# Tuning a minibinder against 5-hydroxyisourate hydrolase

The binder covered a patch of 5-hydroxyisourate hydrolase made of several strands, neighbouring loops and the C-terminal tail. Leucines and a tyrosine lay there among histidines, serines and an arginine. All structures and outcomes here were computed, with no experimental confirmation.

Target sequence: MSSLSSHILDTSNGMPASSIEIELMSFDSKQTLAVATSDDDGRASFDTTDLCNGDYTLRFYIKPYCIKNFGSSFFPLIEIHFCVDQKRHYHVPLLLSPFSFSSYRGS

Starting binder, 66 residues: GPKTFVVEYFLDDGSPIIFTVPANLTPEQFDAIVQFLFDDNPEMSPEQREKFRKEFLEKYEEARRQ

Predicted structure:
């Protein structure tokens, strides 16, 4: 079974983005599998959720953070879809700016 | 809004790390971004980390001059 974590950075100021709710869902059915909240270091772990091979969605509820820290929220939410196809730890960071974001497969 | 620029760095497997930063970061904020990326890429060697830091700093200083 695979494991999953995420990490959120506010690239406008170099600070971890804390207190952001993140929902893990199956991609096809949108069934919620787990929910986590980013901690003071911007980290969220889904280690108690064993992931079978398949497609998944991480949904980042970034709007409250963006309103508080950027004055508005261009994105109502952010979703990252990813595939689990081998047994490993998956790390899916979010690099968040007021008008852009990116992700990549970390480790 | 503040002037921004894009940073792009290629990992050994060819995957890019791409993100947008403002040109007005303090040195402390710059260092925090670098440390975040190192924490999320623990397989980066000390040599790769030094190369990334140097390249990011050079690109950042160029953006600040504009």

The binder's second strand made backbone hydrogen bonds to target Thr11, Ser97 and Ser102. Its first helix ran from target Asn13 across Leu9 and Leu95 to His7, Arg43 and His91, and the following loop met target Tyr104 and Ser107. Each variant was built from, and compared with, the best design so far, called the parent sequence.

## 1. Leu25Gln

With Leu25Gln, the binder was expected to bind less tightly. Leu25, in the loop before the first helix, had rested against target Asn13. The variant could not be placed reliably on the target, so glutamine's contacts were unknown. Leucine stayed.

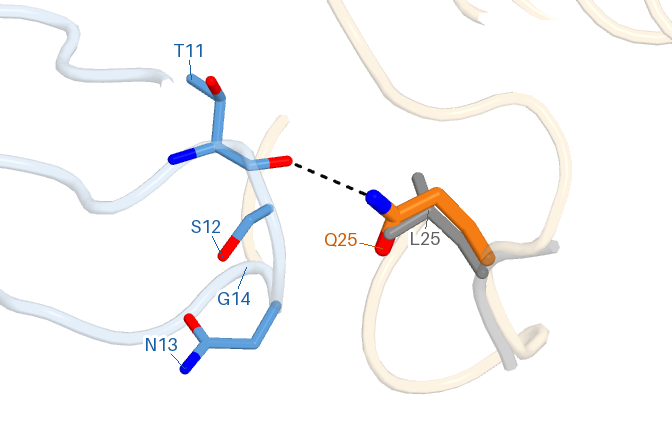
Leu25Gln, with the old side chain in gray, the new one in orange, and target Thr11, Ser12, Asn13 and Gly14 in blue. Throughout, dashed lines are the polar contacts of just the one model drawn; only those that persist from model to model count as bonds in the text.

## 2. Ile18Pro

For Ile18Pro, predicted binding was essentially unaffected. This strand position kept its backbone hydrogen bond to target Ser102. Binder Leu11 gained contact with target Tyr104, while binder Asn41 lost its hydrogen bond to that tyrosine and Asp40 its salt bridge to target Arg43. These shifts may have offset one another, and the mutation was not kept.

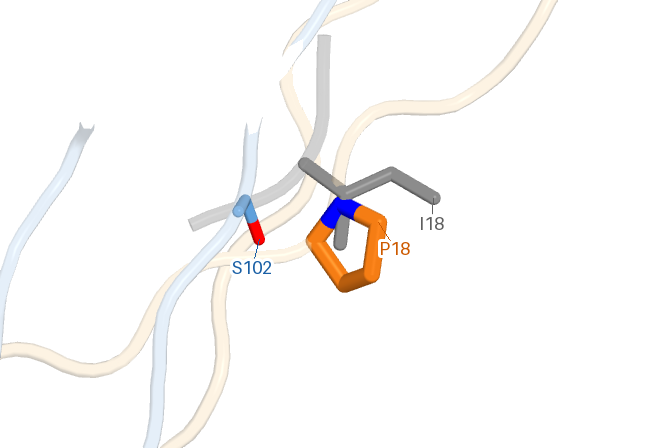
Ile18Pro beside target Ser102.

## 3. Ile18Val

Once Ile18Val was in the sequence, computed affinity was about the same. Valine is one carbon smaller, but the bond to target Ser102 used the backbone and survived, which probably explained the tolerance. The parent sequence stood.

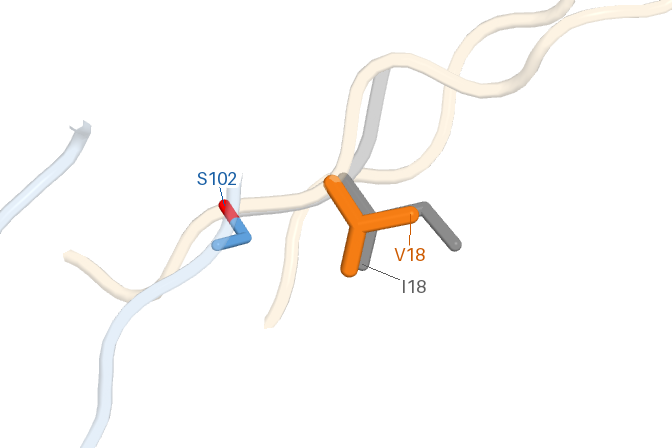
Ile18Val beside target Ser102.

## 4. Ile33Leu

With Ile33Leu, the binder was predicted to bind more weakly. Ile33, on the first helix, had lain against target Leu9 and Gly14, and the variant had no dependable placement. Since the two side chains differ only in branching, shape may have mattered beyond hydrophobicity. Isoleucine remained.

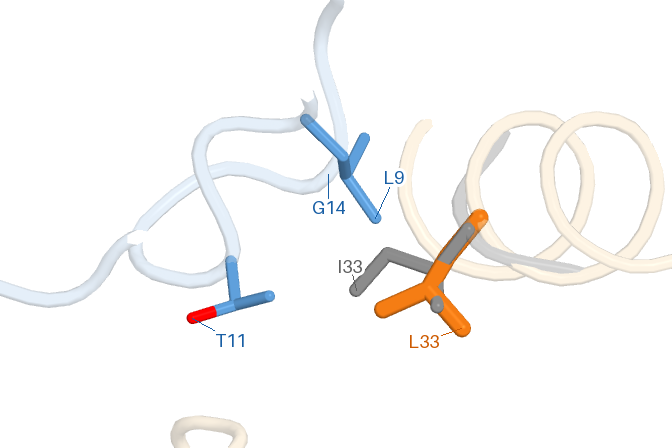
Ile33Leu with target Leu9, Thr11 and Gly14.

## 5. Ser15Thr

In the case of Ser15Thr, modelled binding improved. Serine, on the second strand, had made no consistent target contact, whereas threonine leaned against target Tyr104, plausibly helped by its extra methyl group. Although binder Asp40 lost its salt bridge to target Arg43, this variant became the parent sequence.

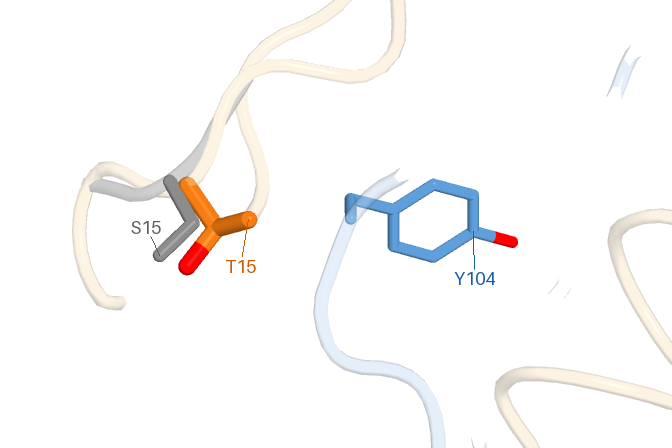
Ser15Thr beside target Tyr104.

## 6. Ile18Pro, Gln29Arg and Glu43Asp

Once Ile18Pro, Gln29Arg and Glu43Asp were introduced, predicted affinity was much lower. Gln29, on the first helix, had hydrogen-bonded to the backbone of target Asn13; arginine only lay against Asn13 and Met15. The shorter Asp43 lost the loop glutamate's hydrogen bond to target Ser107, while Pro18 kept its backbone bond. Target Tyr104 gained binder Leu11 but lost Thr15 and Asn41. The cost could not be assigned to one mutation, and none was kept.

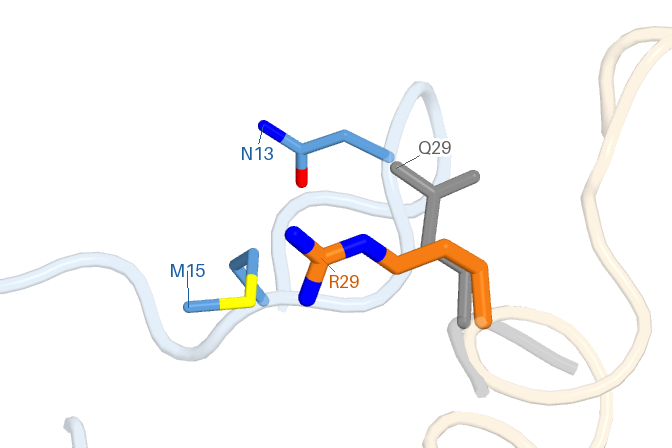
Gln29Arg with target Asn13 and Met15.

## 7. Gln29Arg

With Gln29Arg alone, the binder was expected to hold less tightly. Arginine reached target Met15 but gave up both the packing and the hydrogen bond at Asn13, suggesting that the shorter, neutral amide suited this target loop better. Binder Leu37 also left target Leu95, and binder Glu43 lost its bond to target Ser107. Glutamine stayed.

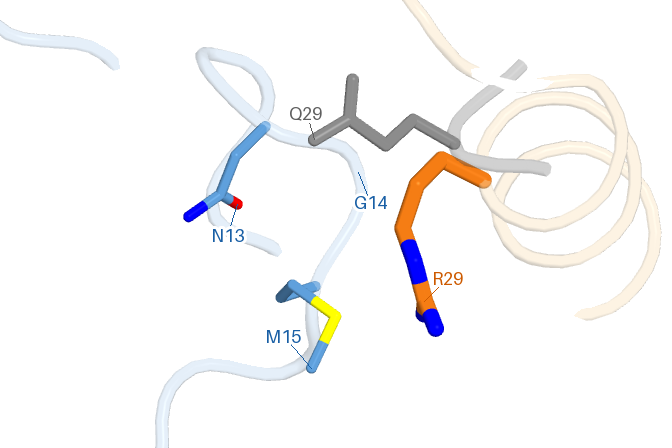
Gln29Arg with target Asn13, Gly14 and Met15.

## 8. Ile18Pro, Pro22Ser and Phe56Val

For Ile18Pro, Pro22Ser and Phe56Val together, computed binding suffered greatly. Pro18 kept the backbone bond, but Ser22 only grazed target Thr11 and Ser12, where proline had sat against Ser12. Position 56, on the second helix, had no regular target contact either way, so any effect there was probably through the binder's fold. Binder Ile33 gained target Thr11, but Thr15 and Asn41 lost packing against target Tyr104, and Asp39 its salt bridge to target Arg43. The set was dropped, with no single cause established.

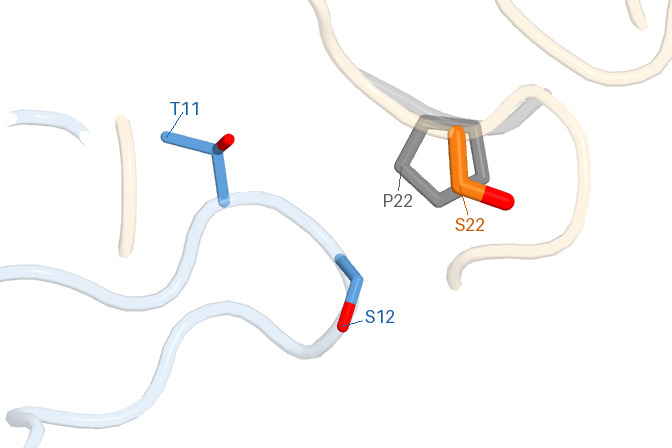
Pro22Ser with target Thr11 and Ser12.

## 9. Ile18Ala, Phe19Ile and Phe36Asn

Once Ile18Ala, Phe19Ile and Phe36Asn were in place, predicted affinity was higher. On the strand, Ala18 kept the bond to target Ser102, and Ile19 still met target Thr11 and Leu95. On the helix, Phe36 had covered target His7, Ile8, Leu9 and Leu95. Asparagine touched only His7 and Leu9 but hydrogen-bonded to the histidine, which a phenyl ring had not done.

Binder Thr20 and Ala32 gained packing against target Ser100 and Gly14, respectively, while Ile33 left target Leu9. The salt bridge to target Arg43 passed from binder Asp39 to Asp40. All three mutations entered the parent sequence, their separate contributions unresolved by this comparison.

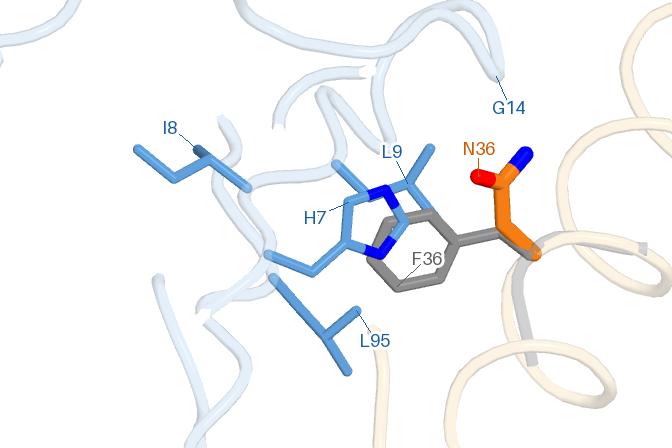
Phe36Asn with target His7, Ile8, Leu9, Gly14 and Leu95.

## 10. Pro22Ser, Gln29Arg and Asn36Phe

With Pro22Ser, Gln29Arg and Asn36Phe, the binder was expected to bind far less tightly. The replaced residues had engaged target Ser12, Asn13, and the His7 and Leu9 pair, respectively. No reliable arrangement of the complex emerged, so new contacts could not explain the drop. The parent sequence was retained.

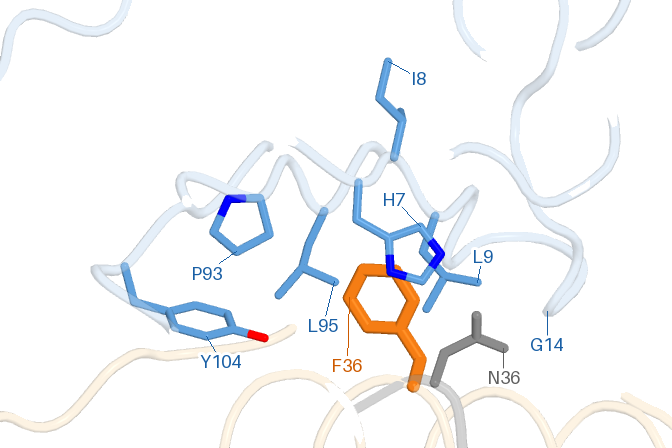
Asn36Phe amid target residues including His7, Leu9 and Leu95.

## 11. Ile19Phe, Asn36Phe and Asp40Asn

As for Ile19Phe, Asn36Phe and Asp40Asn, modelled binding suffered badly. Phe19 made the same contacts as isoleucine. Phe36 spread over more of the target but lost the hydrogen bond to His7. Asn40, on the helix, kept its bonds to target His7, His91 and Ser107 but lacked the charge to pair with Arg43. Binder Ile33 regained target Leu9, while binder Thr15 and Thr20 lost packing. The polar losses may have outweighed the added coverage, and the variant was set aside.

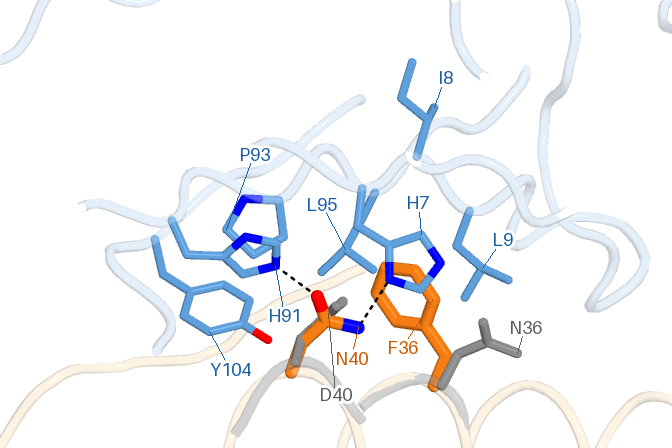
Asp40Asn and Asn36Phe with target residues including His7, His91, Pro93 and Leu95.

## 12. Asp39Lys, Pro42Thr and Glu43Gln

Once Asp39Lys, Pro42Thr and Glu43Gln were in the sequence, computed affinity rose. Pro42, in the loop after the first helix, had simply rested on target Ser107. Threonine, which offers a hydroxyl and a backbone NH that proline lacks, added hydrogen bonds to that serine.

Lys39 only brushed target Arg43 and Ser107, and Gln43 lost glutamate's bond to Ser107. Binder Thr20 traded its backbone bond to target Ser97 for packing, and Leu37 left target Leu95. Thr42 offered the likeliest explanation but was not tested alone. All three were carried forward.

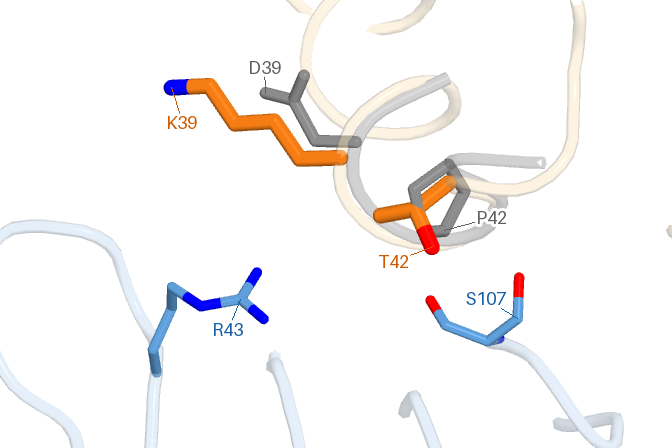
Pro42Thr and Asp39Lys with target Arg43 and Ser107.

## 13. Asp40Glu

With Asp40Glu, the binder was predicted to bind much more weakly. Glutamate still bonded to target His7 and Ser107 and reached Tyr104, but lost His91 and the Arg43 salt bridge. Binder Thr42 also lost packing, and new contacts from Asn36 and Leu37 did not compensate. The extra methylene apparently put the charge in a less useful place, and aspartate stayed.

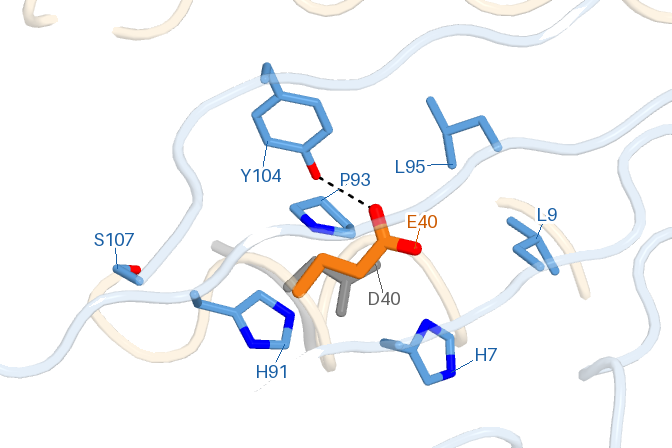
Asp40Glu with target residues including His7, His91, Tyr104 and Ser107.

## 14. Asn36Phe

For Asn36Phe by itself, predicted binding fell sharply. The ring added contact with target Ile8 and Leu95 but removed the hydrogen bond to His7, and binder Asp40 lost its Arg43 salt bridge and Pro93 contact on the target. Binder Thr20 and Ile33 recovered earlier contacts, and Thr42 rearranged its bonds. This single change showed that asparagine mattered in this background, probably by pairing with target His7 and leaving Asp40 well seated. Asn36 was kept.

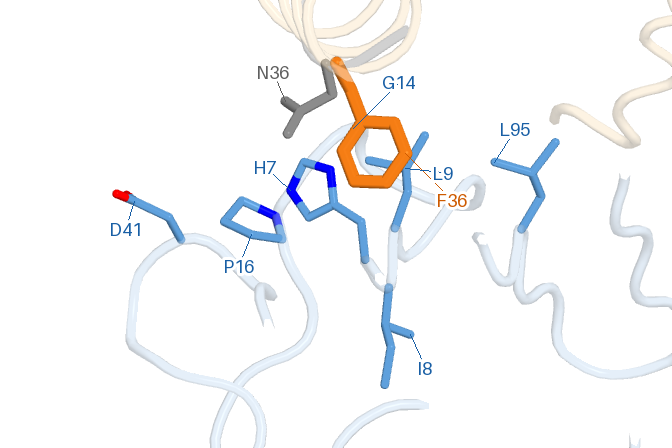
Asn36Phe with target residues including His7, Ile8, Leu9 and Leu95.

## 15. Val21Ser, Gln29Leu and Lys39Asp

Once Val21Ser, Gln29Leu and Lys39Asp were present, expected affinity was far lower. Gln29 had lain against target Asn13, while Val21 on the strand and Lys39 on the helix had only skimmed the target. The variant's position was too uncertain to reveal a cause, and the parent sequence stood.

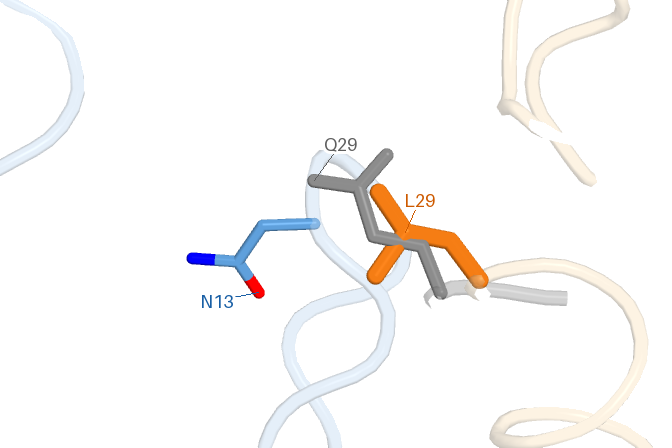
Gln29Leu beside target Asn13.

## 16. Ile17Leu, Gln29Ala and Asn41Asp

With Ile17Leu, Gln29Ala and Asn41Asp, the binder was expected to hold much less tightly. Ile17 on the strand and Asn41 in the loop had both contacted target Tyr104, the latter with a hydrogen bond, and Gln29 had met target Asn13. Disturbing both sites may have been costly, but there was no trustworthy complex to inspect. None of the mutations was adopted.

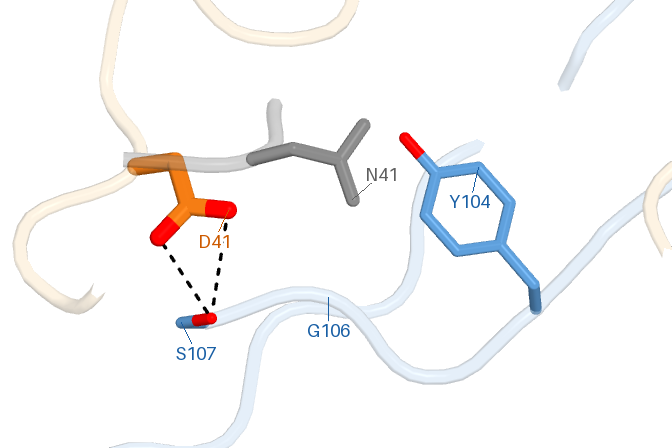
Asn41Asp with target Tyr104, Gly106 and Ser107.

## 17. Ala18Phe, Leu25Ile and Lys39Gly

In the case of Ala18Phe, Leu25Ile and Lys39Gly, computed binding suffered heavily. Phe18 kept the backbone bond to target Ser102, and binder positions 25 and 39 remained marginal contacts. Elsewhere, binder Thr20 and Leu37 gained contacts, but Asn36 lost its bond to target His7, Asp40 left target Pro93, and Thr42 lost a bond to target Ser107. Glycine may have loosened the helix, though it was not tested alone. The parent sequence was unchanged.

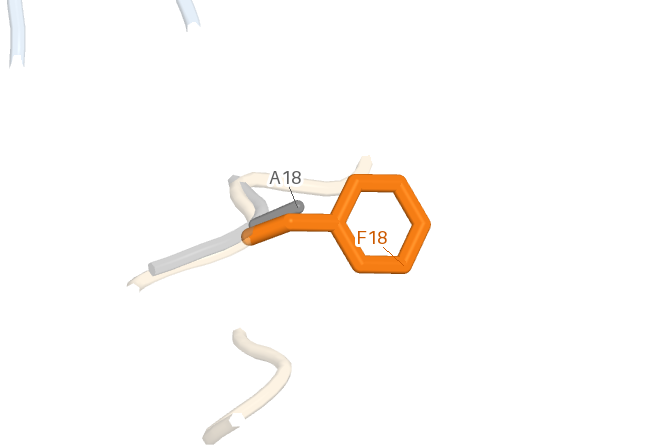
Ala18Phe, with no target residue near enough to be drawn.

## 18. Asp40Asn

Once Asp40Asn alone was in the sequence, predicted affinity was much lower. Aspartate had linked target His7, His91, Arg43 and Ser107, and the variant could not be positioned with confidence. Asparagine is nearly the same size but neutral, which suggested that the charge mattered. The mutation was discarded.

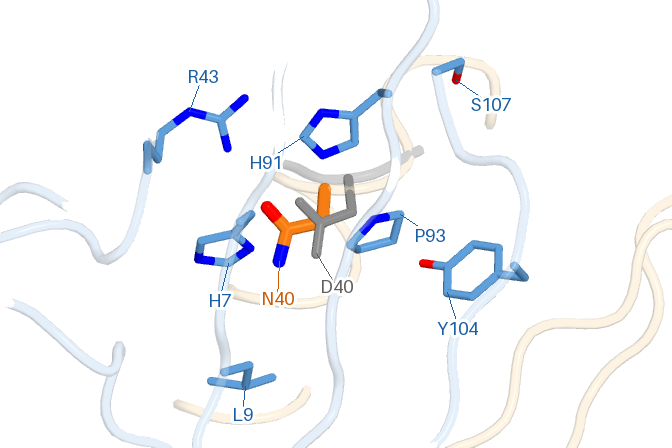
Asp40Asn laid onto the parent sequence's pose, with target residues including His7, Arg43, His91 and Ser107.

## The resulting design

Variant 12 was the best overall, with a confidently modelled interface and far better predicted binding than the start. It carried Ser15Thr, Ile18Ala, Phe19Ile, Phe36Asn, Asp39Lys, Pro42Thr and Glu43Gln.

Final sequence: GPKTFVVEYFLDDGTPIAITVPANLTPEQFDAIVQNLFKDNTQMSPEQREKFRKEFLEKYEEARRQ

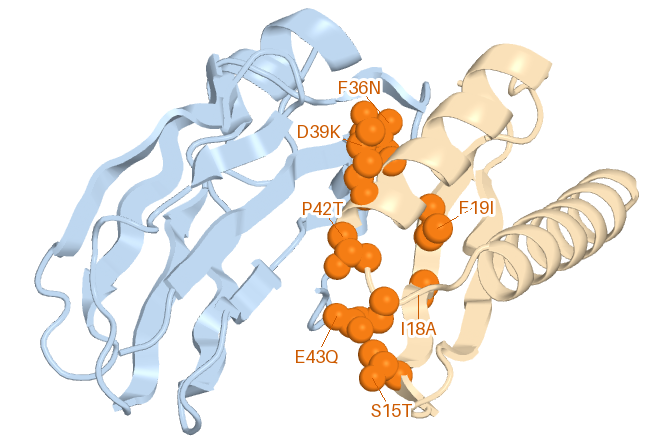
The whole final complex, with the target in pale blue, the binder in pale orange and side chains that differ from the start as orange spheres.

## What this target wants from a binder

The predictions favored precisely sized polar side chains around target His7, Arg43 and His91. At binder position 40 that meant aspartate, with both its charge and its short reach, and at 36 it meant asparagine. Near the target's tail, they favored binder Thr15 against Tyr104, accompanied by Ile17 and Asn41. Binder Thr42, bonded to target Ser107, was supported only as part of a group.

The binder's strand held on through backbone bonds at 18 and 20, with nonpolar Ile19 and Pro22 against target Thr11 and Ser12, and position 18 tolerated valine or proline. By target Asn13 and Gly14, the predictions favored keeping binder Leu25, the neutral amide of Gln29 and the beta-branched Ile33.

They argued against lengthening or neutralizing Asp40, and against glutamine at 25, arginine at 29, leucine at 33 or phenylalanine at 36, where wider hydrophobic coverage appeared to be worth less than a well-placed hydrogen bond.